# A minibinder for transcription elongation factor GreA

The target is transcription elongation factor GreA from a Chloroflexota bacterium.

Target sequence: MADENNPEAVLVTEEDFETMKKNLIELNARVPELSQELHRTRADGDFSENAPLHAAREEMSKLQSSIRDLEAQINNAVIQSNRNDGRSGLGSVITIRDANGNEREITLVSHVEANPPTHISIESPMGEALFNRASGELAKFDAPKGEIALQILNIKN

Starting binder: SSRLKELKKLLKMLEKGDEEAEKLGEAIAFNISIYNRELWRMYKRHFEKIKKKFKEEGKEDEVSEDELILLSLKEMLKEYIEKLEEEEKQ

Structure prediction before any mutation:
């Protein structure tokens, strides 16, 4: 089931995403330290009532759960545009017009969230051509029967 | 996997080389040109190689644009299938 891995997942800024990655590194760094604590408390010798050992086990369980949760959030993150300069970026909603005069609205997204024809990956040829553009610019990319040109009419950030 | 089976089925359909295969090939190549950079790059590499070969052999006028597209897509699919099969090994 993909419901937990789809649009209801985490919509984040680039800053939030970097913070999530940093936090995951920090949580992972605690695993060796806590594992070492578990070894030390088991060597105390009195096994019938060992509150430090139970506390360490509980903490390790919470840590591992936090790691799994954060990994899932990172894997499902969709980075939104946070541009303030009027140019297109991740998460921008762009109104384009093709050579025939047909107008449509598309959203620039990460590869994971791509769902053509409306949600276009910034890593695709079309998305790459539309990335970091201003209203009024002409975006061009190669297609099998020649170059396609799209007029950018409006950008919503 | 299911994806690998579908790609092999697609390649088999395109290998027929008939008018329907040419139309399907153009539609697929157009789709990847818009939506899939990795496949588009792979396709373009094959397209340029095949086009150059026809030109060097003096046969540029003997191949249609739709035939060139179909040939290029078939070579791209063969390469992509091989890549996926290698990734699934051991």
């Amino acid at each position: 089931m993909a419901d937990e891995n789809n649009p209801e997942a985490v919509l984040v800024t680039e800053e939030d995403f970097e913070t999530m990655k940093k936090n995951l590194i920090e949580l992972n760094a605690r695993v060796p330290e806590l594992s070492q604590e578990l070894h030390r408390t088991r060597a105390d010798g009195d096994f019938s009532e060992n509150a430090p050992l139970h506390a360490a086990r509980e903490e390790m369980s919470k840590l591992q759960s936090s790691i799994r949760d954060l990994e899932a959030q990172i894997n499902n993150a969709v980075i939104q545009s946070n541009r303030n300069d009027g140019r297109s970026g991740l998460g921008s909603v762009i109104t384009i017009r093709d050579a025939n005069g047909n107008e449509r609205e598309i959203t620039l997204v990460s590869h994971v969230e791509a769902n053509p024809p409306t949600h276009i990956s910034i890593e695709s040829p079309m998305g790459e051509a539309l990335f970091n553009r201003a209203s009024g610019e002409l975006a061009k990319f190669d297609a099998p029967k020649g170059e396609i040109a799209l007029q950018i009419l409006n950008i919503k950030n | 996997s299911s994806r690998l089976k579908e790609l092999k089925k697609l390649l088999k359909m395109l290998e027929k080389g008939d008018e329907e295969a040419e139309k399907l090939g153009e539609a697929i190549a157009f789709n990847i040109s818009i939506y899939n950079r990795e496949l588009w790059r792979m396709y373009k590499r094959h397209f340029e190689k095949i086009k150059k070969k026809f030109k060097e052999e003096g046969k540029e006028d003997e191949v249609s644009e739709d035939e060139l597209i179909l040939l290029s897509l078939k070579e791209m699919l063969k390469e992509y299938i091989e890549k996926l099969e290698e990734e699934e090994k051991q």

All structures and outcomes here are computed predictions, and none has been confirmed by experiment.

## Round 1: Y35->T/E65->S

The Y35->T/E65->S variant is predicted to bind worse than the starting design, which remains the template. Binder Y35, in helix 2, lies against the target's P116, P117 and I120, while binder E65, in helix 4, touches the target's K145. Both replacements are shorter and may fall short of these partners, but the variant has no reliable modelled pose to confirm this.

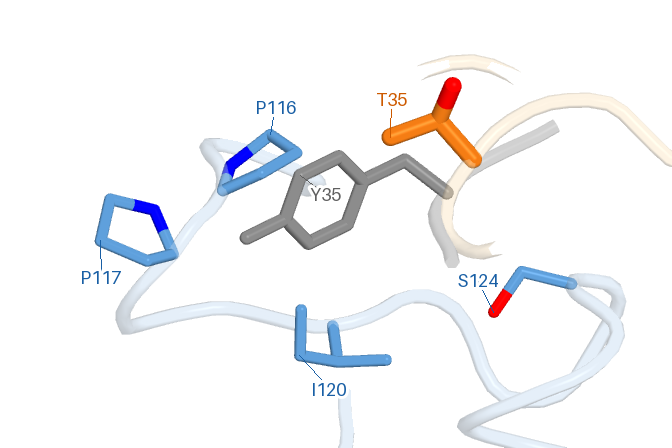
Y35->T near target P116, P117, I120 and S124, with the old side chain gray, the new one orange and target residues blue. The close-ups each come from a single predicted structure, whose polar contacts are dashed; the text follows the consensus of the predictions, so the two can differ.

## Round 2: R37->E/K44->Q

R37->E/K44->Q diminishes predicted binding. In the binder's helix 3, R37 rests on target E123 and P125 and forms a salt bridge with E128, while K44 only grazes target D142. The variant's placement is uncertain, but a glutamate beside the target's glutamates could be repelled.

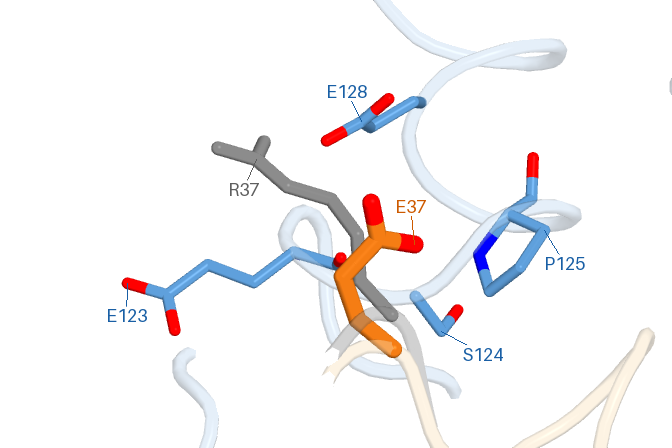
R37->E beside target E123, S124, P125 and E128.

## Round 3: Y35->I/D66->E

Y35->I/D66->E is likely a setback. Isoleucine keeps binder position 35 hydrophobic but changes its shape. Glutamate keeps the charge of binder D66, which pairs with target K145, but lengthens its reach. No dependable pose emerges to show which change matters.

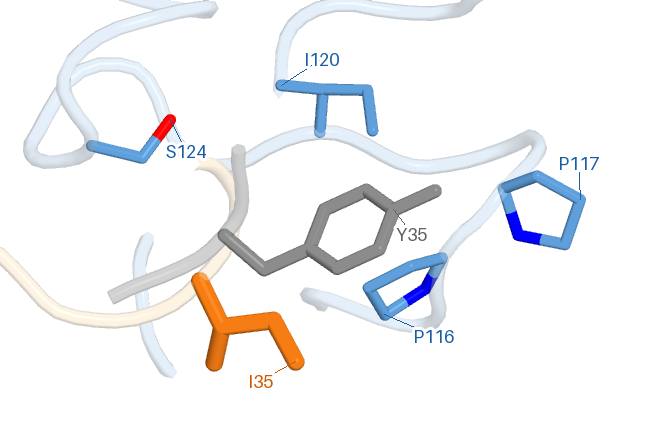
Y35->I near target P116, P117, I120 and S124.

## Round 4: Y43->H/K44->Y

In a word, the prediction for Y43->H/K44->Y is worse. These helix 3 residues of the binder only brush the target, Y43 at P144 and K44 at D142. Such light contacts do not explain why the variant fails to dock convincingly.

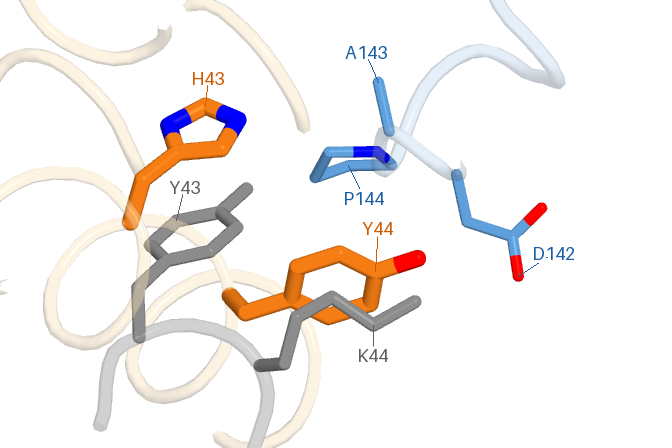
Y43->H/K44->Y beside target D142, A143 and P144.

## Round 5: E26->R/I34->K

The E26->R/I34->K variant is a worse predicted binder than the template. Binder I34, in helix 2, packs against target M126 and F141, and its backbone hydrogen-bonds to S124 and M126. Lysine would bring a charge into this hydrophobic spot, and arginine at binder position 26 would face the like charge of target K145. Either could hurt, though the pose is unresolved.

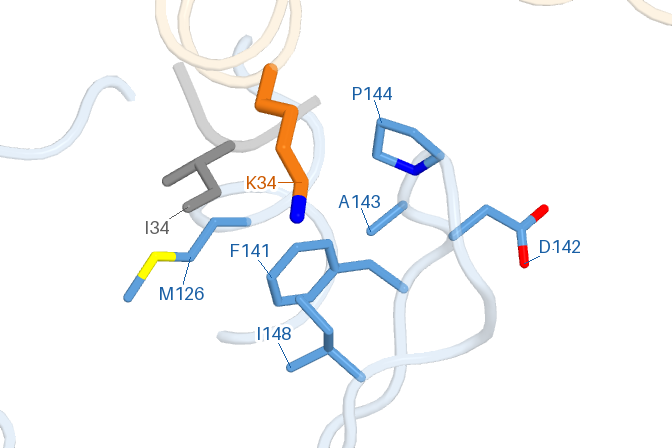
I34->K, laid onto the template's pose, near target M126, F141, P144 and I148.

## Round 6: Y43->V/I69->E

Modelled binding is weakened by Y43->V/I69->E, and the variant finds no clear placement. Binder I69, in helix 4, sits against target P144 and K145. Glutamate might pair with the lysine but is a poor cover for a proline ring, and valine removes the binder tyrosine that skims the same proline.

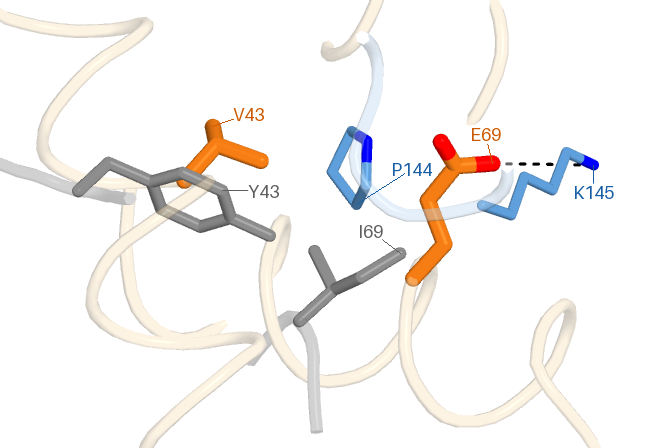
Y43->V/I69->E beside target P144 and K145.

## Round 7: A29->V/Y43->K

A29->V/Y43->K is likely a step backward. Binder A29, in helix 2, meets target P144 with just a methyl group. Valine may crowd that contact, while lysine at binder position 43 adds charge nearby. Without a trustworthy pose, both explanations are tentative.

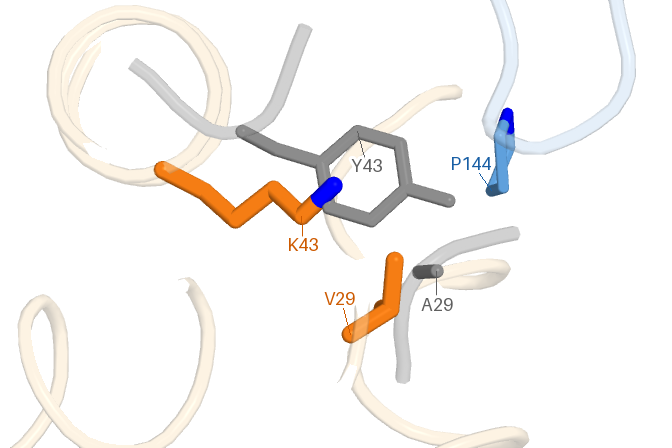
A29->V/Y43->K around target P144.

## Round 8: Y35->R/N36->Q

The computed verdict on Y35->R/N36->Q is worse. Arginine replaces the binder ring lying on target P116, P117 and I120, and glutamine lengthens a binder loop residue that hardly reaches target S124 and P125. A positive charge may suit this patch poorly, but the variant cannot be placed with confidence.

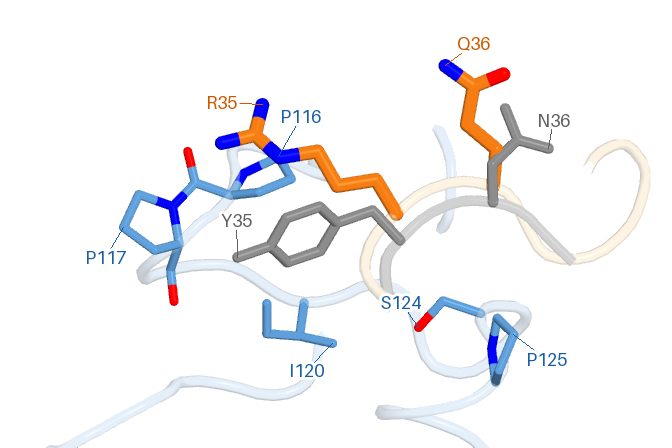
Y35->R/N36->Q, laid onto the template's pose, near target P116, P117, I120, S124 and P125.

## Round 9: E26->A/Y35->A

The E26->A/Y35->A variant is expected to bind less well than the template. Binder E26 leans on target K145, and Y35 covers target P116, P117 and I120. Trimming both to alanine plausibly removes too much contact surface, and no credible pose remains.

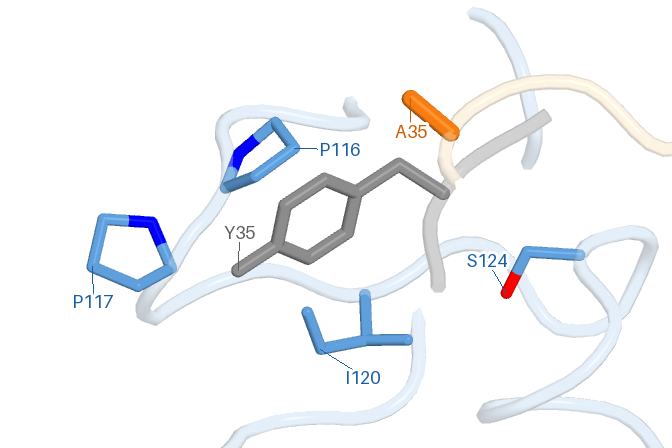
Y35->A, laid onto the template's pose, near target P116, P117, I120 and S124.

## Round 10: I34->W/I69->Q

I34->W/I69->Q lowers predicted binding and leaves the docking uncertain. Tryptophan at binder position 34 is hydrophobic but may be too bulky beside target M126 and F141. Glutamine at binder position 69 also offers target P144 a more polar partner than isoleucine does.

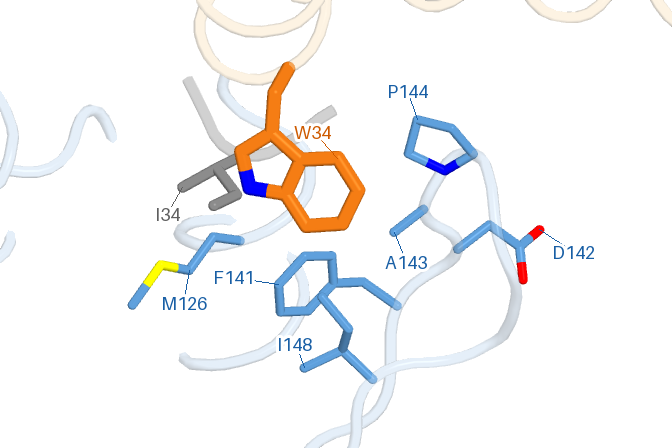
I34->W, laid onto the template's pose, near target M126, F141, P144 and I148.

## Round 11: E26->Y/Y35->Q

E26->Y/Y35->Q is likely a wash, so the template stays. Binder Y26 keeps the contact with target K145 and extends to P144. Of the tyrosine's former target partners, binder Q35 retains only P116, and the backbone hydrogen bond between binder I34 and target M126 disappears. Gains and losses may cancel, and the ring at position 35 appears dispensable in this pairing.

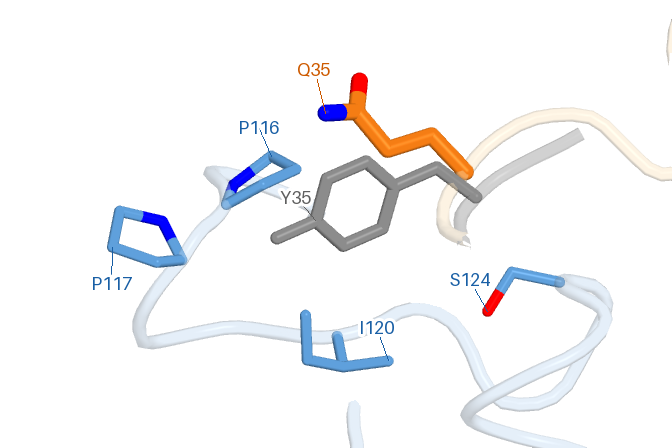
Y35->Q near target P116, P117, I120 and S124.

## Round 12: R37->V/Y43->N

In a word, R37->V/Y43->N is modelled as worse. Valine gives up the binder's salt bridge to target E128, and asparagine removes the ring at the edge of target P144. Valine's branching is also unfavorable in helices. With no reliable pose, the cause stays open.

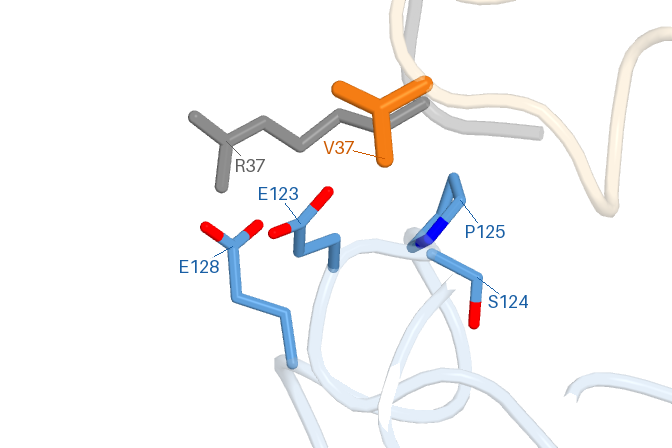
R37->V, laid onto the template's pose, near target E123, S124, P125 and E128.

## Round 13: E26->N/I69->V

Against GreA, the E26->N/I69->V variant is a weaker predicted binder than the template. Both binder side chains touch target K145, and I69 also meets P144. Shortening them may loosen the fit around this loop, although the variant's position is poorly defined.

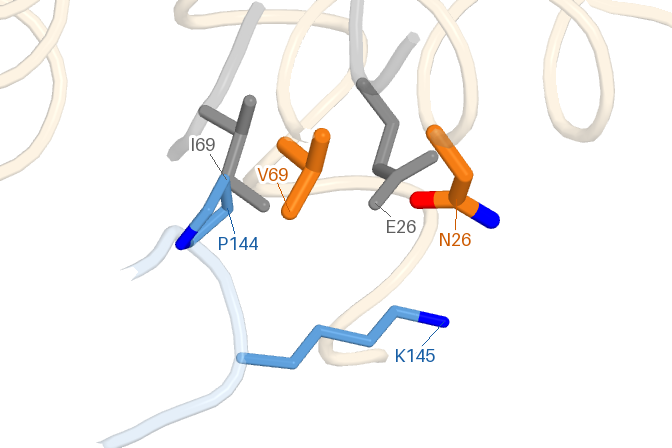
E26->N/I69->V beside target P144 and K145.

## Round 14: E26->K/D66->Y

Expected binding falls with E26->K/D66->Y. The pair removes the salt bridge from binder D66 to target K145 and puts a binder lysine near that same positive charge. Repulsion is a reasonable guess, but there is no firm pose to check.

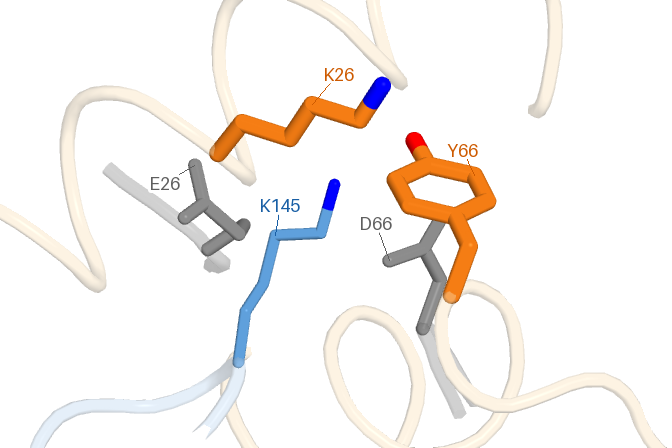
E26->K/D66->Y around target K145.

## Round 15: R37->G/E65->L

R37->G/E65->L is likely a large improvement, and it becomes the template. Binder G37 only skims target E123, S124 and P125, and the salt bridge to E128 is gone. Binder L65 touches target K145, as the glutamate did.

Glycine may let the binder settle closer to the target's loop, in a way glutamate and valine cannot, and leucine may suit the lysine's hydrocarbon stem. The contacts alone do not explain so large a gain, and neither substitution can be credited separately.

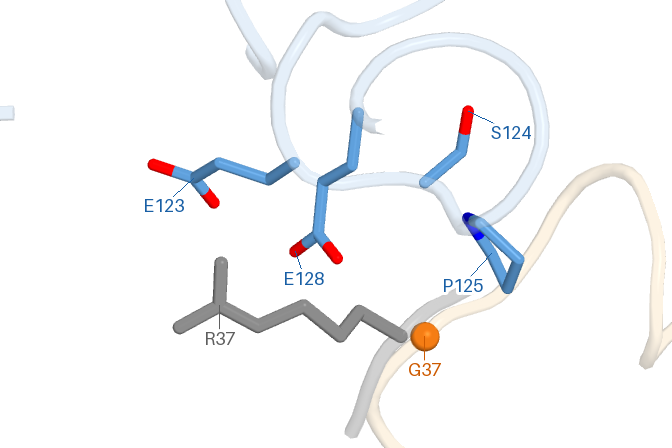
R37->G beside target E123, S124, P125 and E128.

## Round 16: F30->L/S33->V

In a word, the prediction for F30->L/S33->V is better, and both substitutions join the template. Going into this round, binder F30 in helix 2 makes only glancing contact with target A143, P144 and I148, whereas L30 sits against P144 and K145. Binder S33 touches target A143 and P144, and V33 keeps just P144. Together, the aliphatic side chains probably give the proline a snugger nonpolar seat.

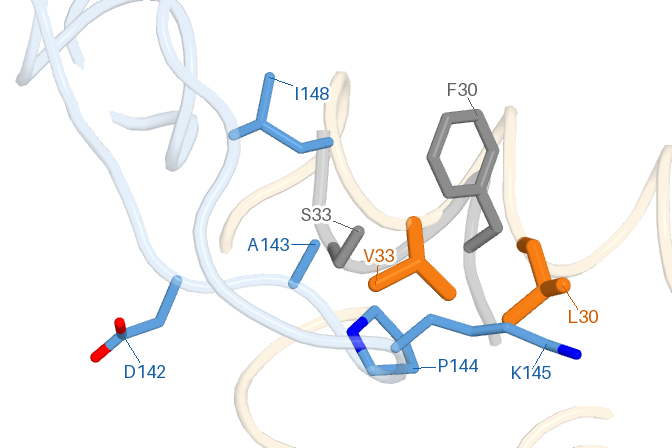
F30->L/S33->V near target D142, A143, P144, K145 and I148.

## Round 17: L30->R/Y35->E

The L30->R/Y35->E variant is predicted to bind about as well as the template and is not carried forward. Binder R30 still lies on target P144 and K145 but brings a like charge close to the lysine. Binder E35 turns the tyrosine's hydrogen bond with target R104 into a salt bridge, keeping P116 and I120 but losing P117 and M126. Binder I34 gains contact with target A143. These changes may offset one another.

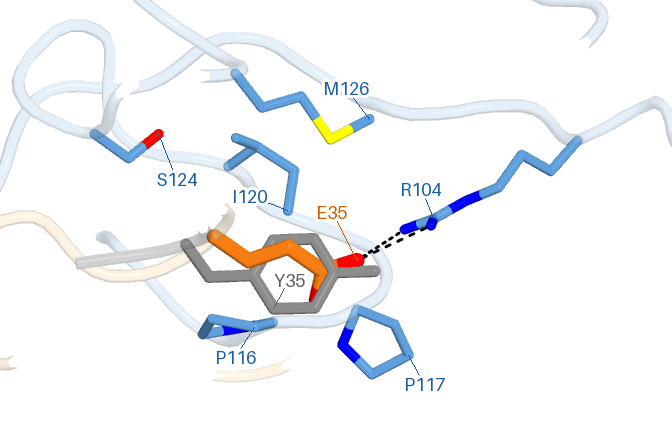
Y35->E near target R104, P116, P117, I120, S124 and M126.

## The final design

The best design comes from round 16 and carries F30->L/S33->V/R37->G/E65->L. Its modelled interface is confident, and its predicted binding is far better than the starting design's.

Final binder: SSRLKELKKLLKMLEKGDEEAEKLGEAIALNIVIYNGELWRMYKRHFEKIKKKFKEEGKEDEVSLDELILLSLKEMLKEYIEKLEEEEKQ

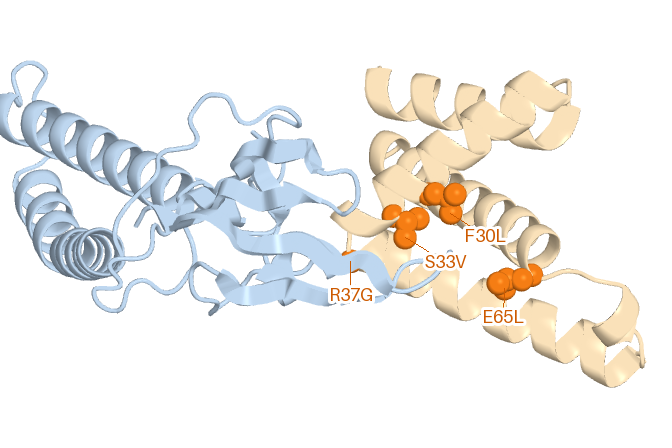
The whole final complex, with the target pale blue, the binder pale orange and side chains that differ from the start as orange spheres.

## What this target wants

The predictions favor a nonpolar cradle for target P144, built from binder L30, V33, W40, Y43 and I69. L30 and I69 also meet target K145, and W40, never varied, reaches target P125, D142 and A143.

At binder position 34 they favor isoleucine, which packs against target F141 while its backbone hydrogen-bonds to M126. Binder Y35 covers target P116, P117, I120 and M126 and hydrogen-bonds to R104, although glutamine and glutamate are each tolerated in one pairing. Glycine at binder position 37 and leucine at 65 are favored together, even without the salt bridge to target E128.

The predictions argue against charge or extra bulk at binder position 34, short side chains at 35, smaller or polar ones at 69, and positive charge at 26 near target K145. Replacing binder Y43 or D66 also fares poorly. Every substitution is tested in a pair, so these cautions are inferences about each position.